Changing a minibinder against a Sel1 repeat-containing protein

The target is a Sel1 repeat-containing protein from Bacillota, possibly a single domain of it.

Target sequence: MKKIVNIQDYRDAAEAPEGEKIEAHGLLAQDKWVALVDNAARGDLEAIADLAESYLKGTFGEKDLKKARKWCAYAAKKGHKRAIELLKEIPE

Starting binder: SLISKMSFDEFFNFIKELAKDAEKEKDEKKKKRKINLIKRFLKMGAGFGLFDEVTEDKKKEVLKYFKDLDPDIKKIIIKLINMLFEFIKKINQ

The two are predicted to dock like this:
């Protein structure tokens, strides 16, 4: 898995021709992850529920049941129906 | 190393390096790409939980550093950092 975690990789990514996609397998997943976090940070309850599910399943990284429950509970408290049902599946 | 495994201090030091590099960039298209990559990394760090336990004193330190940068970078990055911190706070309450 290729990650952009040092300054030279960052400079190389900034110089890549427009339209050329970096084929590192993690970058495509990172695009979806970044979009999901961005929408959730703006208060989108569907995105928050999706984030909770991603923590539960480890879709974008390691599973994190505590974060899954925390984010799911937030959306459930706001009345999001899918989050209410999902919360029942997350161990305490 | 993976962003998800960094401490917040390591992550912030990395972001500072990227911001300084973007500030030096003379080509406006490359500068914009560098700023967008910094924004991407900030969102990834927040999603991986790096912001979750950051103290108010540390948050002030972070915001103070960015206040002295190039106006274009400063406005974009500070707005995003504030949005991410406020959201994490709400989730934690």
């Amino acid at each position: 898995m290729k990650k952009i975690v040092n300054i030279q990789d960052y400079r190389d990514a900034a110089e890549a021709p427009e339209g050329e996609k970096i084929e590192a397998h993690g970058l495509l997943a990172q695009d979806k992850w970044v979009a999901l976090v961005d929408n959730a940070a703006r208060g989108d309850l569907e995105a928050i529920a999706d984030l909770a599910e991603s923590y539960l399943k480890g879709t974008f990284g390691e599973k994190d049941l505590k974060k899954a429950r925390k984010w799911c509970a937030y959306a459930a408290k706001k009345g999001h129906k899918r989050a209410i049902e999902l919360l029942k599946e997350i161990p305490e | 190393s993976l962003i998800s495994k960094m401490s917040f201090d390591e992550f912030f030091n990395f972001i500072k390096e990227l911001a300084k590099d973007a500030e030096k960039e003379k080509d406006e298209k490359k500068k914009k790409r560098k700023i967008n990559l910094i924004k991407r990394f900030l969102k990834m760090g927040a999603g991986f939980g790096l912001f979750d336990e950051v103290t108010e004193d540390k948050k002030k330190e972070v915001l103070k550093y960015f206040k002295d940068l190039d106006p274009d970078i400063k406005k974009i990055i500070i707005k995003l950092i504030n949005m991410l911190f406020e959201f994490i706070k709400k989730i934690n309450q």

Every structure here is a prediction, and every binding outcome is inferred from those predictions rather than measured.

Round 1 changes Ile88 to Val in the binder's fourth helix, and predicted affinity decreases. Isoleucine only grazes the target's Trp71, and valine, one carbon smaller, makes no lasting contact. Contacts also disappear at binder Leu18, Arg33 and Arg40, so even this light touch may help seat the binder. The starting design remains the incumbent, meaning the best design so far.

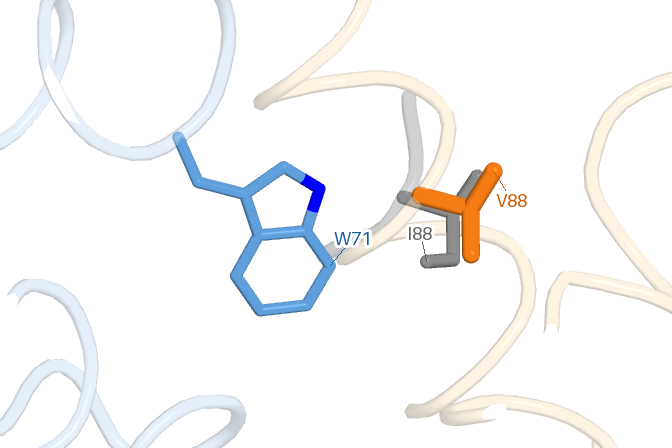
Ile88 to Val beside target Trp71, with the old side chain in gray, the new one in orange and the target in blue. Throughout, dashed lines are the polar contacts of just the one model drawn; the description keeps to bonds found in a majority of the models.

Round 2 changes Phe48 to Tyr in helix 2. Predicted affinity increases. Phenylalanine rests against the target's Trp33, whereas tyrosine lightly brushes target Trp33, Phe60 and Lys67. A ring with a hydroxyl may suit this mix of aromatic and charged neighbours, although no new hydrogen bond appears to explain the gain. Tyr48 is carried forward.

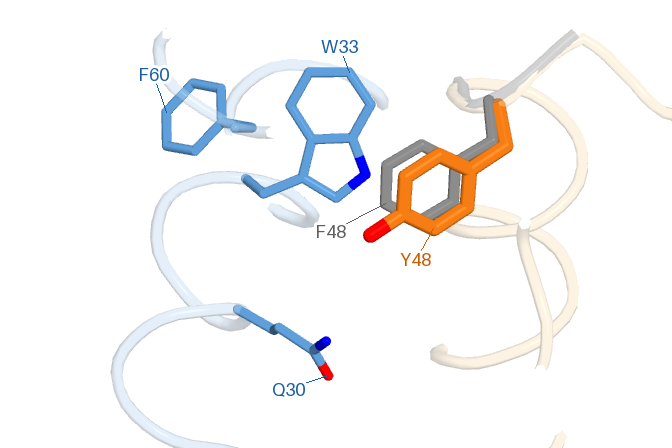
Phe48 to Tyr, with target Gln30, Trp33 and Phe60.

In round 3, Phe87 to Trp and Ile91 to Lys, both in helix 4, sharply decrease predicted affinity. In the incumbent, Phe87 lies against target Ala40, Ala41, Ile48 and Trp71, and Ile91 against target Lys70, Trp71 and Tyr74. The variant cannot be placed reliably on the target. The larger ring may crowd its site, or the new lysine may repel target Lys70. Neither change is kept.

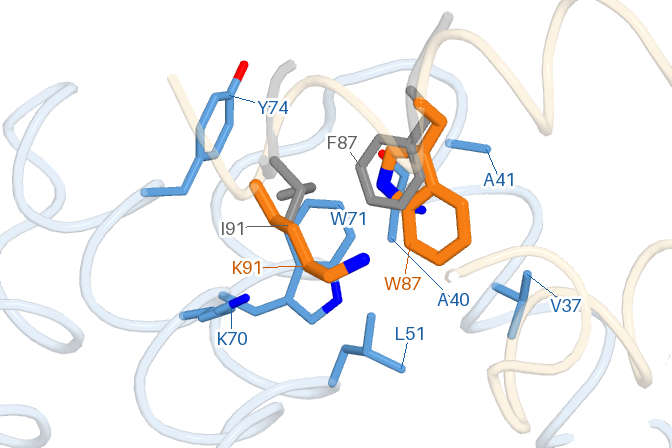
Phe87 to Trp and Ile91 to Lys, near target Ala40, Ala41, Lys70, Trp71 and Tyr74.

Round 4 pairs Arg33 to Phe with Lys43 to Arg in helix 2, and predicted affinity decreases greatly. Binder Arg33 hydrogen-bonds to the backbone of target Ala14 and Ala16, while binder Lys43 forms a salt bridge with target Asp38. Phenylalanine cannot supply those hydrogen bonds, and arginine keeps lysine's charge but alters its shape. Either could explain why no convincing complex emerges, and both are dropped.

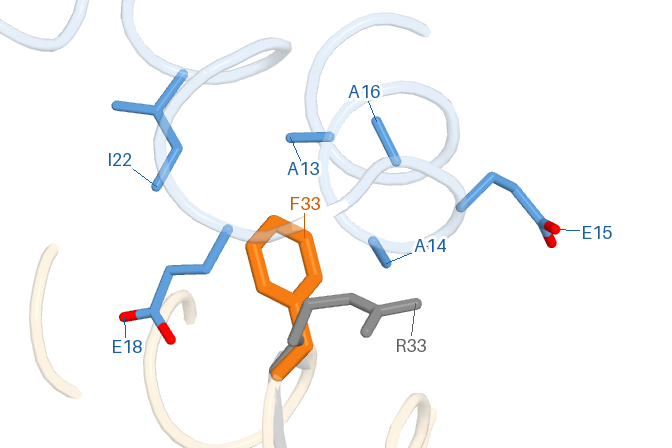
Arg33 to Phe, overlaid on the incumbent's pose near target Ala14, Ala16 and Glu18.

Round 5 makes Leu18 to Phe in helix 1 and Leu37 to Val in helix 2, with a decrease in predicted affinity. Phe18 still meets target Ile7 and Tyr10 and adds target Arg11, but a backbone hydrogen bond to that tyrosine is lost. Leu37 spans target Tyr10, Ala13, Ala14 and Ile22, of which the shorter valine reaches only Ala14. Thinner packing may contribute, and the incumbent stays.

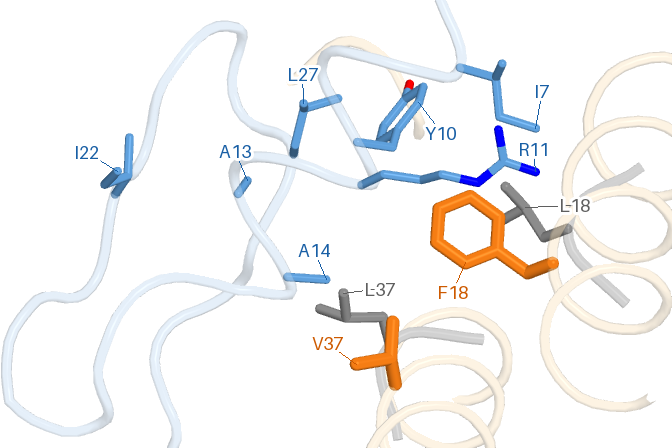
Leu18 to Phe and Leu37 to Val, among target Ile7, Tyr10, Arg11, Ala14 and Ile22.

With Asp21 to Phe in helix 1, round 6 decreases predicted affinity. Aspartate sits against the target's Tyr10, but phenylalanine finds no stable partner. The binder shifts, losing the salt bridge from its Lys30 to target Glu15 and the hydrogen bond from its Arg33 to target Ala14. Placing one aromatic ring near another does not ensure that they stack. The change is discarded.

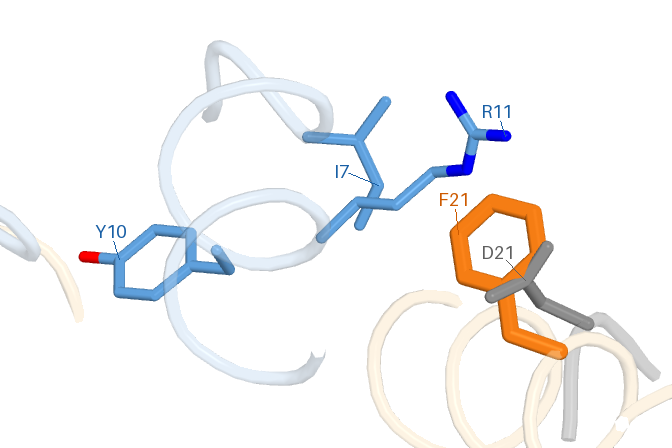
Asp21 to Phe, with target Ile7, Tyr10 and Arg11.

Round 7 combines Ala22 to Val in helix 1 with Asp52 to Ser in the loop after helix 2. Predicted affinity decreases steeply. Ala22 only skims target Tyr10, while Asp52 forms a salt bridge with target Lys67. The variant's placement is uncertain, so removal of that charge is a plausible cause, but valine's extra bulk cannot be excluded. The incumbent holds.

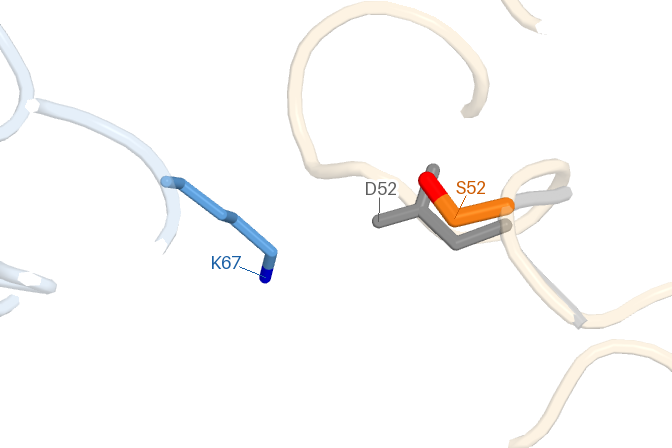
Asp52 to Ser beside target Lys67.

Round 8 brings Ser1 to Tyr at the amino terminus, Lys43 to Tyr in helix 2 and Lys90 to Ile in helix 4, and a large decrease in predicted affinity follows. Ser1 and Lys90 have only glancing contacts, with target Gln30 and Tyr74 respectively. Lys43 lies along target Val34 and pairs with target Asp38, which makes the loss of its charge the leading suspect. There is no dependable pose to confirm this, and none of the changes is retained.

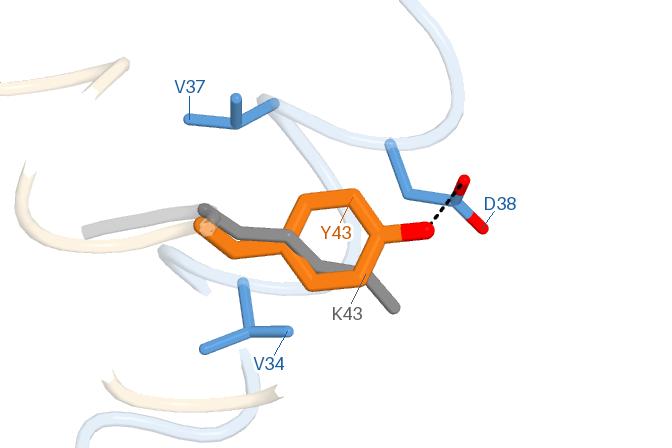
Lys43 to Tyr, with target Val34, Val37 and Asp38.

Round 9 changes Phe41 to Tyr in helix 2 and Phe87 to Arg in helix 4, and predicted affinity increases. Position 41 loosens its contact with target Tyr10. Arg87 still leans on target Ala41 and Trp71, as phenylalanine does, and adds hydrogen bonds to target Tyr74 and the backbone of target Ala40 and Ala41. A hydrocarbon stem with a polar tip seems to suit this site, though neither change is tested alone. Both enter the incumbent.

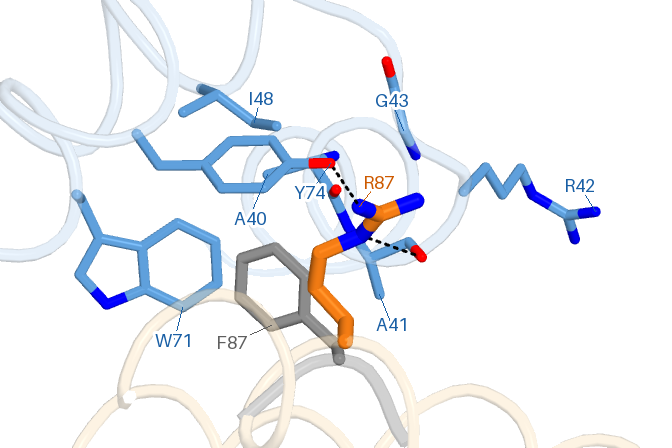
Phe87 to Arg, among target Ala40, Ala41, Trp71 and Tyr74.

In round 10, Met83 to Lys in helix 4 decreases predicted affinity sharply. Methionine nestles against target Ala41 and Arg42, and the lysine variant has no well-defined position on the target. With the rest of the binder as it stands, a positive charge may be hard to accommodate so near that arginine. The incumbent is unchanged.

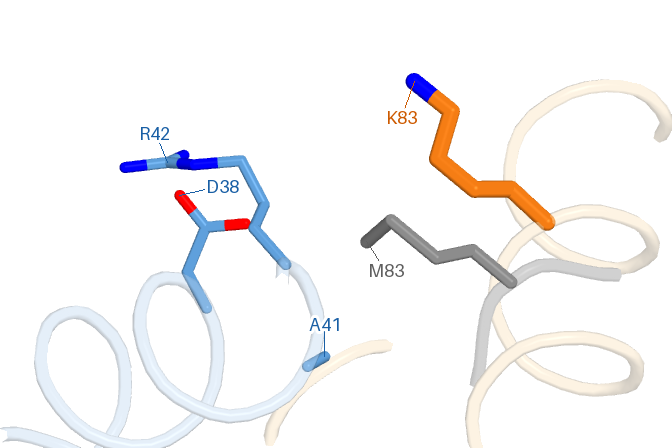
Met83 to Lys, with target Asp38, Ala41 and Arg42.

Round 11 joins Tyr48 to Ala in helix 2 with Leu80 to Lys in helix 4, giving a large decrease in predicted affinity. In this incumbent Tyr48 rests on target Trp33, while Leu80 has no regular target partner. The variant yields no trustworthy complex. Removing the ring probably costs packing, although the lysine could also disturb the binder's own fold. Both changes are set aside.

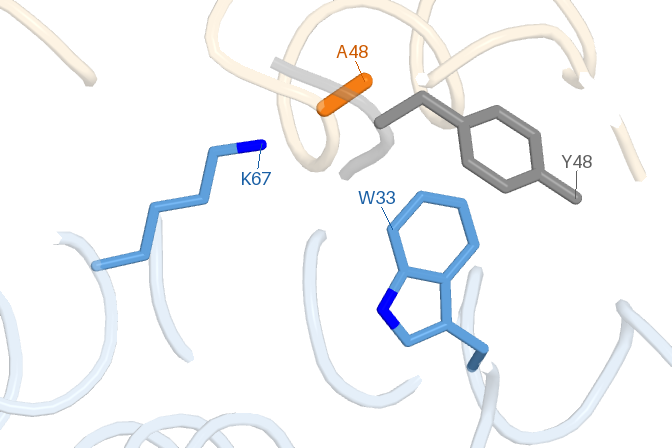
Tyr48 to Ala near target Trp33 and Lys67.

Round 12 makes Leu50 to Tyr in the loop after helix 2, along with Leu80 to Thr and Met83 to Glu in helix 4. Predicted affinity decreases. Positions 50 and 80 make no persistent target contact before or after. Glu83 gives up methionine's contacts with target Ala41 and Arg42, and binder Arg87 loses interactions with target Ala41, Trp71 and Tyr74. Repulsion from nearby target Asp38 may unsettle the helix, outweighing new salt bridges elsewhere. The incumbent stands.

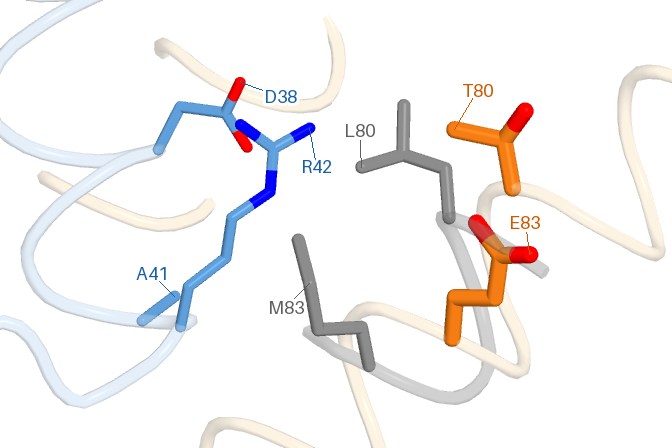
Met83 to Glu and Leu80 to Thr, with target Asp38, Ala41 and Arg42.

Round 13 changes Asp52 to Pro in that same loop, and predicted affinity decreases greatly. Aspartate is only in light contact with target Lys67 here, yet the variant cannot be positioned with confidence. Proline both removes the charge and restricts the backbone, so loop shape may matter as well as direct contact. Asp52 stays.

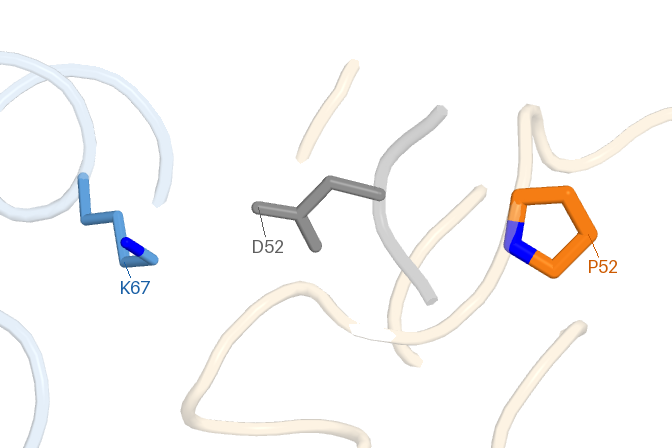
Asp52 to Pro, overlaid on the incumbent's pose beside target Lys67.

With Leu84 to Phe in helix 4, round 14 increases predicted affinity. Leucine scarcely reaches the target's Ala41, whereas phenylalanine settles against it. Elsewhere, binder Asp21 gains a hydrogen bond to target Tyr10. The larger ring probably fills space left beside the small alanine, and Phe84 is carried forward.

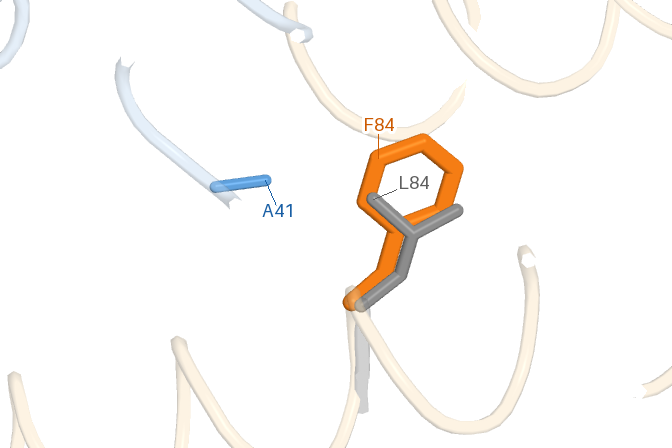
Leu84 to Phe beside target Ala41.

Round 15 changes Lys64 to Ser in helix 3, leaving predicted affinity essentially unchanged. Neither side chain engages the target, which fits a position away from the interface, and the contacts gained and lost elsewhere have no clear net effect. The incumbent keeps Lys64.

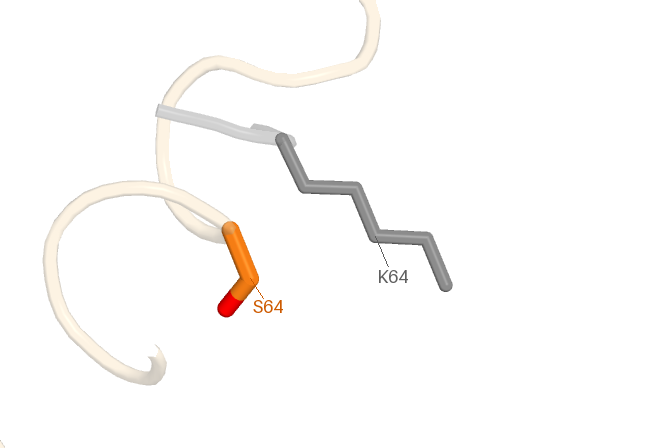
Lys64 to Ser, with no target residue near enough to draw.

Round 16 combines Asp21 to Arg in helix 1, Leu37 to Arg in helix 2 and Asp52 to Tyr in the following loop. Predicted affinity decreases steeply. Asp21 pairs with target Arg11, Leu37 covers target Tyr10, Ala13 and Ala14, and Asp52 brushes target Lys67. Reversing a paired charge, putting a charge into nonpolar packing or removing the loop's acid could each explain the lack of a credible pose. All are rejected.

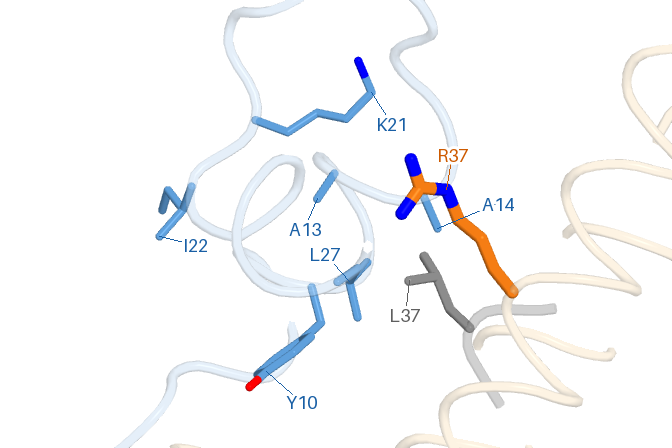
Leu37 to Arg, among target Tyr10, Ala13, Ala14 and Ile22.

Round 17 combines Leu18 to Asn in helix 1, Ala46 to Phe in helix 2 and Met83 to Lys in helix 4. Predicted affinity increases. Where Ala46 only grazes target Val37 and Tyr55, Phe46 presses against target Val37, Ala41 and Trp71. The binder shifts, and Asn18 gives up leucine's contacts with target Ile7 and Tyr10. Lys83 keeps methionine's packing on target Ala41 and Arg42 and gains a salt bridge to target Asp38, despite the like charge of that arginine. The same lysine is strongly unfavorable alone in round 10, so its companions, perhaps through the shifted pose, appear to make it tolerable. The changes share the credit and are all kept.

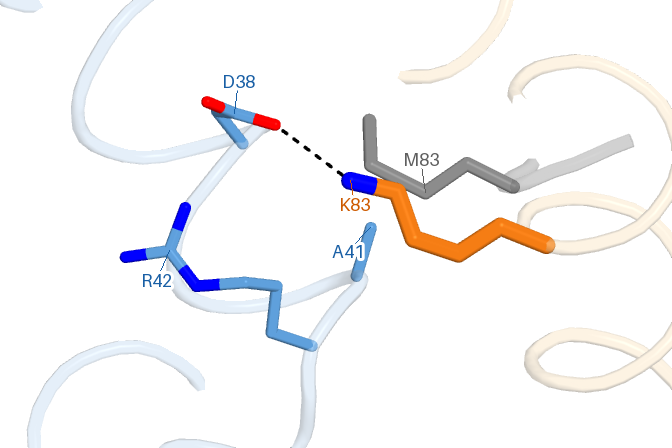
Met83 to Lys near target Asp38, Ala41 and Arg42.

The design from round 17 is the best overall, with a confidently modelled interface and far higher predicted affinity than the start. It carries Leu18 to Asn, Phe41 to Tyr, Ala46 to Phe, Phe48 to Tyr, Met83 to Lys, Leu84 to Phe and Phe87 to Arg.

Final binder: SLISKMSFDEFFNFIKENAKDAEKEKDEKKKKRKINLIKRYLKMGFGYGLFDEVTEDKKKEVLKYFKDLDPDIKKIIIKLINKFFERIKKINQ

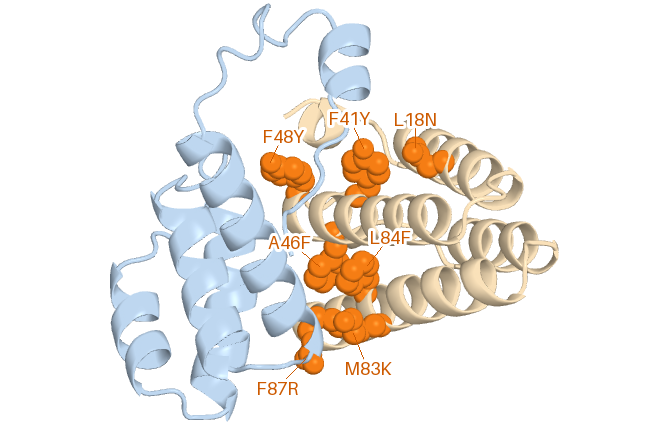
The final complex, with the target in pale blue, the binder in pale orange and side chains that differ from the start as orange spheres.

The predictions favor a binder that meets this target with helices 2 and 4, covering the nonpolar surface around target Val37, Ala41 and Trp71. That means aromatic rings at binder positions 46 and 84, and a hydrophobic side chain such as isoleucine at 91 against target Lys70, Trp71 and Tyr74. Arginine at binder position 87 supplies both packing and hydrogen bonds. Tyrosine is preferred to phenylalanine at 48, and the backbones of binder Gly47 and Tyr48 hydrogen-bond to target Tyr55 and Lys67 respectively. Binder Met44 adds packing against target Gln30.

Around this core, the predictions favor complementary charges: binder Arg40 opposite target Asp31, binder Lys43 and Lys83 opposite target Asp38, and binder Asp52 opposite target Lys67. They disfavor proline at binder position 52, valine at 88, phenylalanine at 21, and lysine at 83 without its accompanying changes. Replacing binder Lys43, Leu37 or Ile91 also looks risky, although that evidence comes only from combined changes.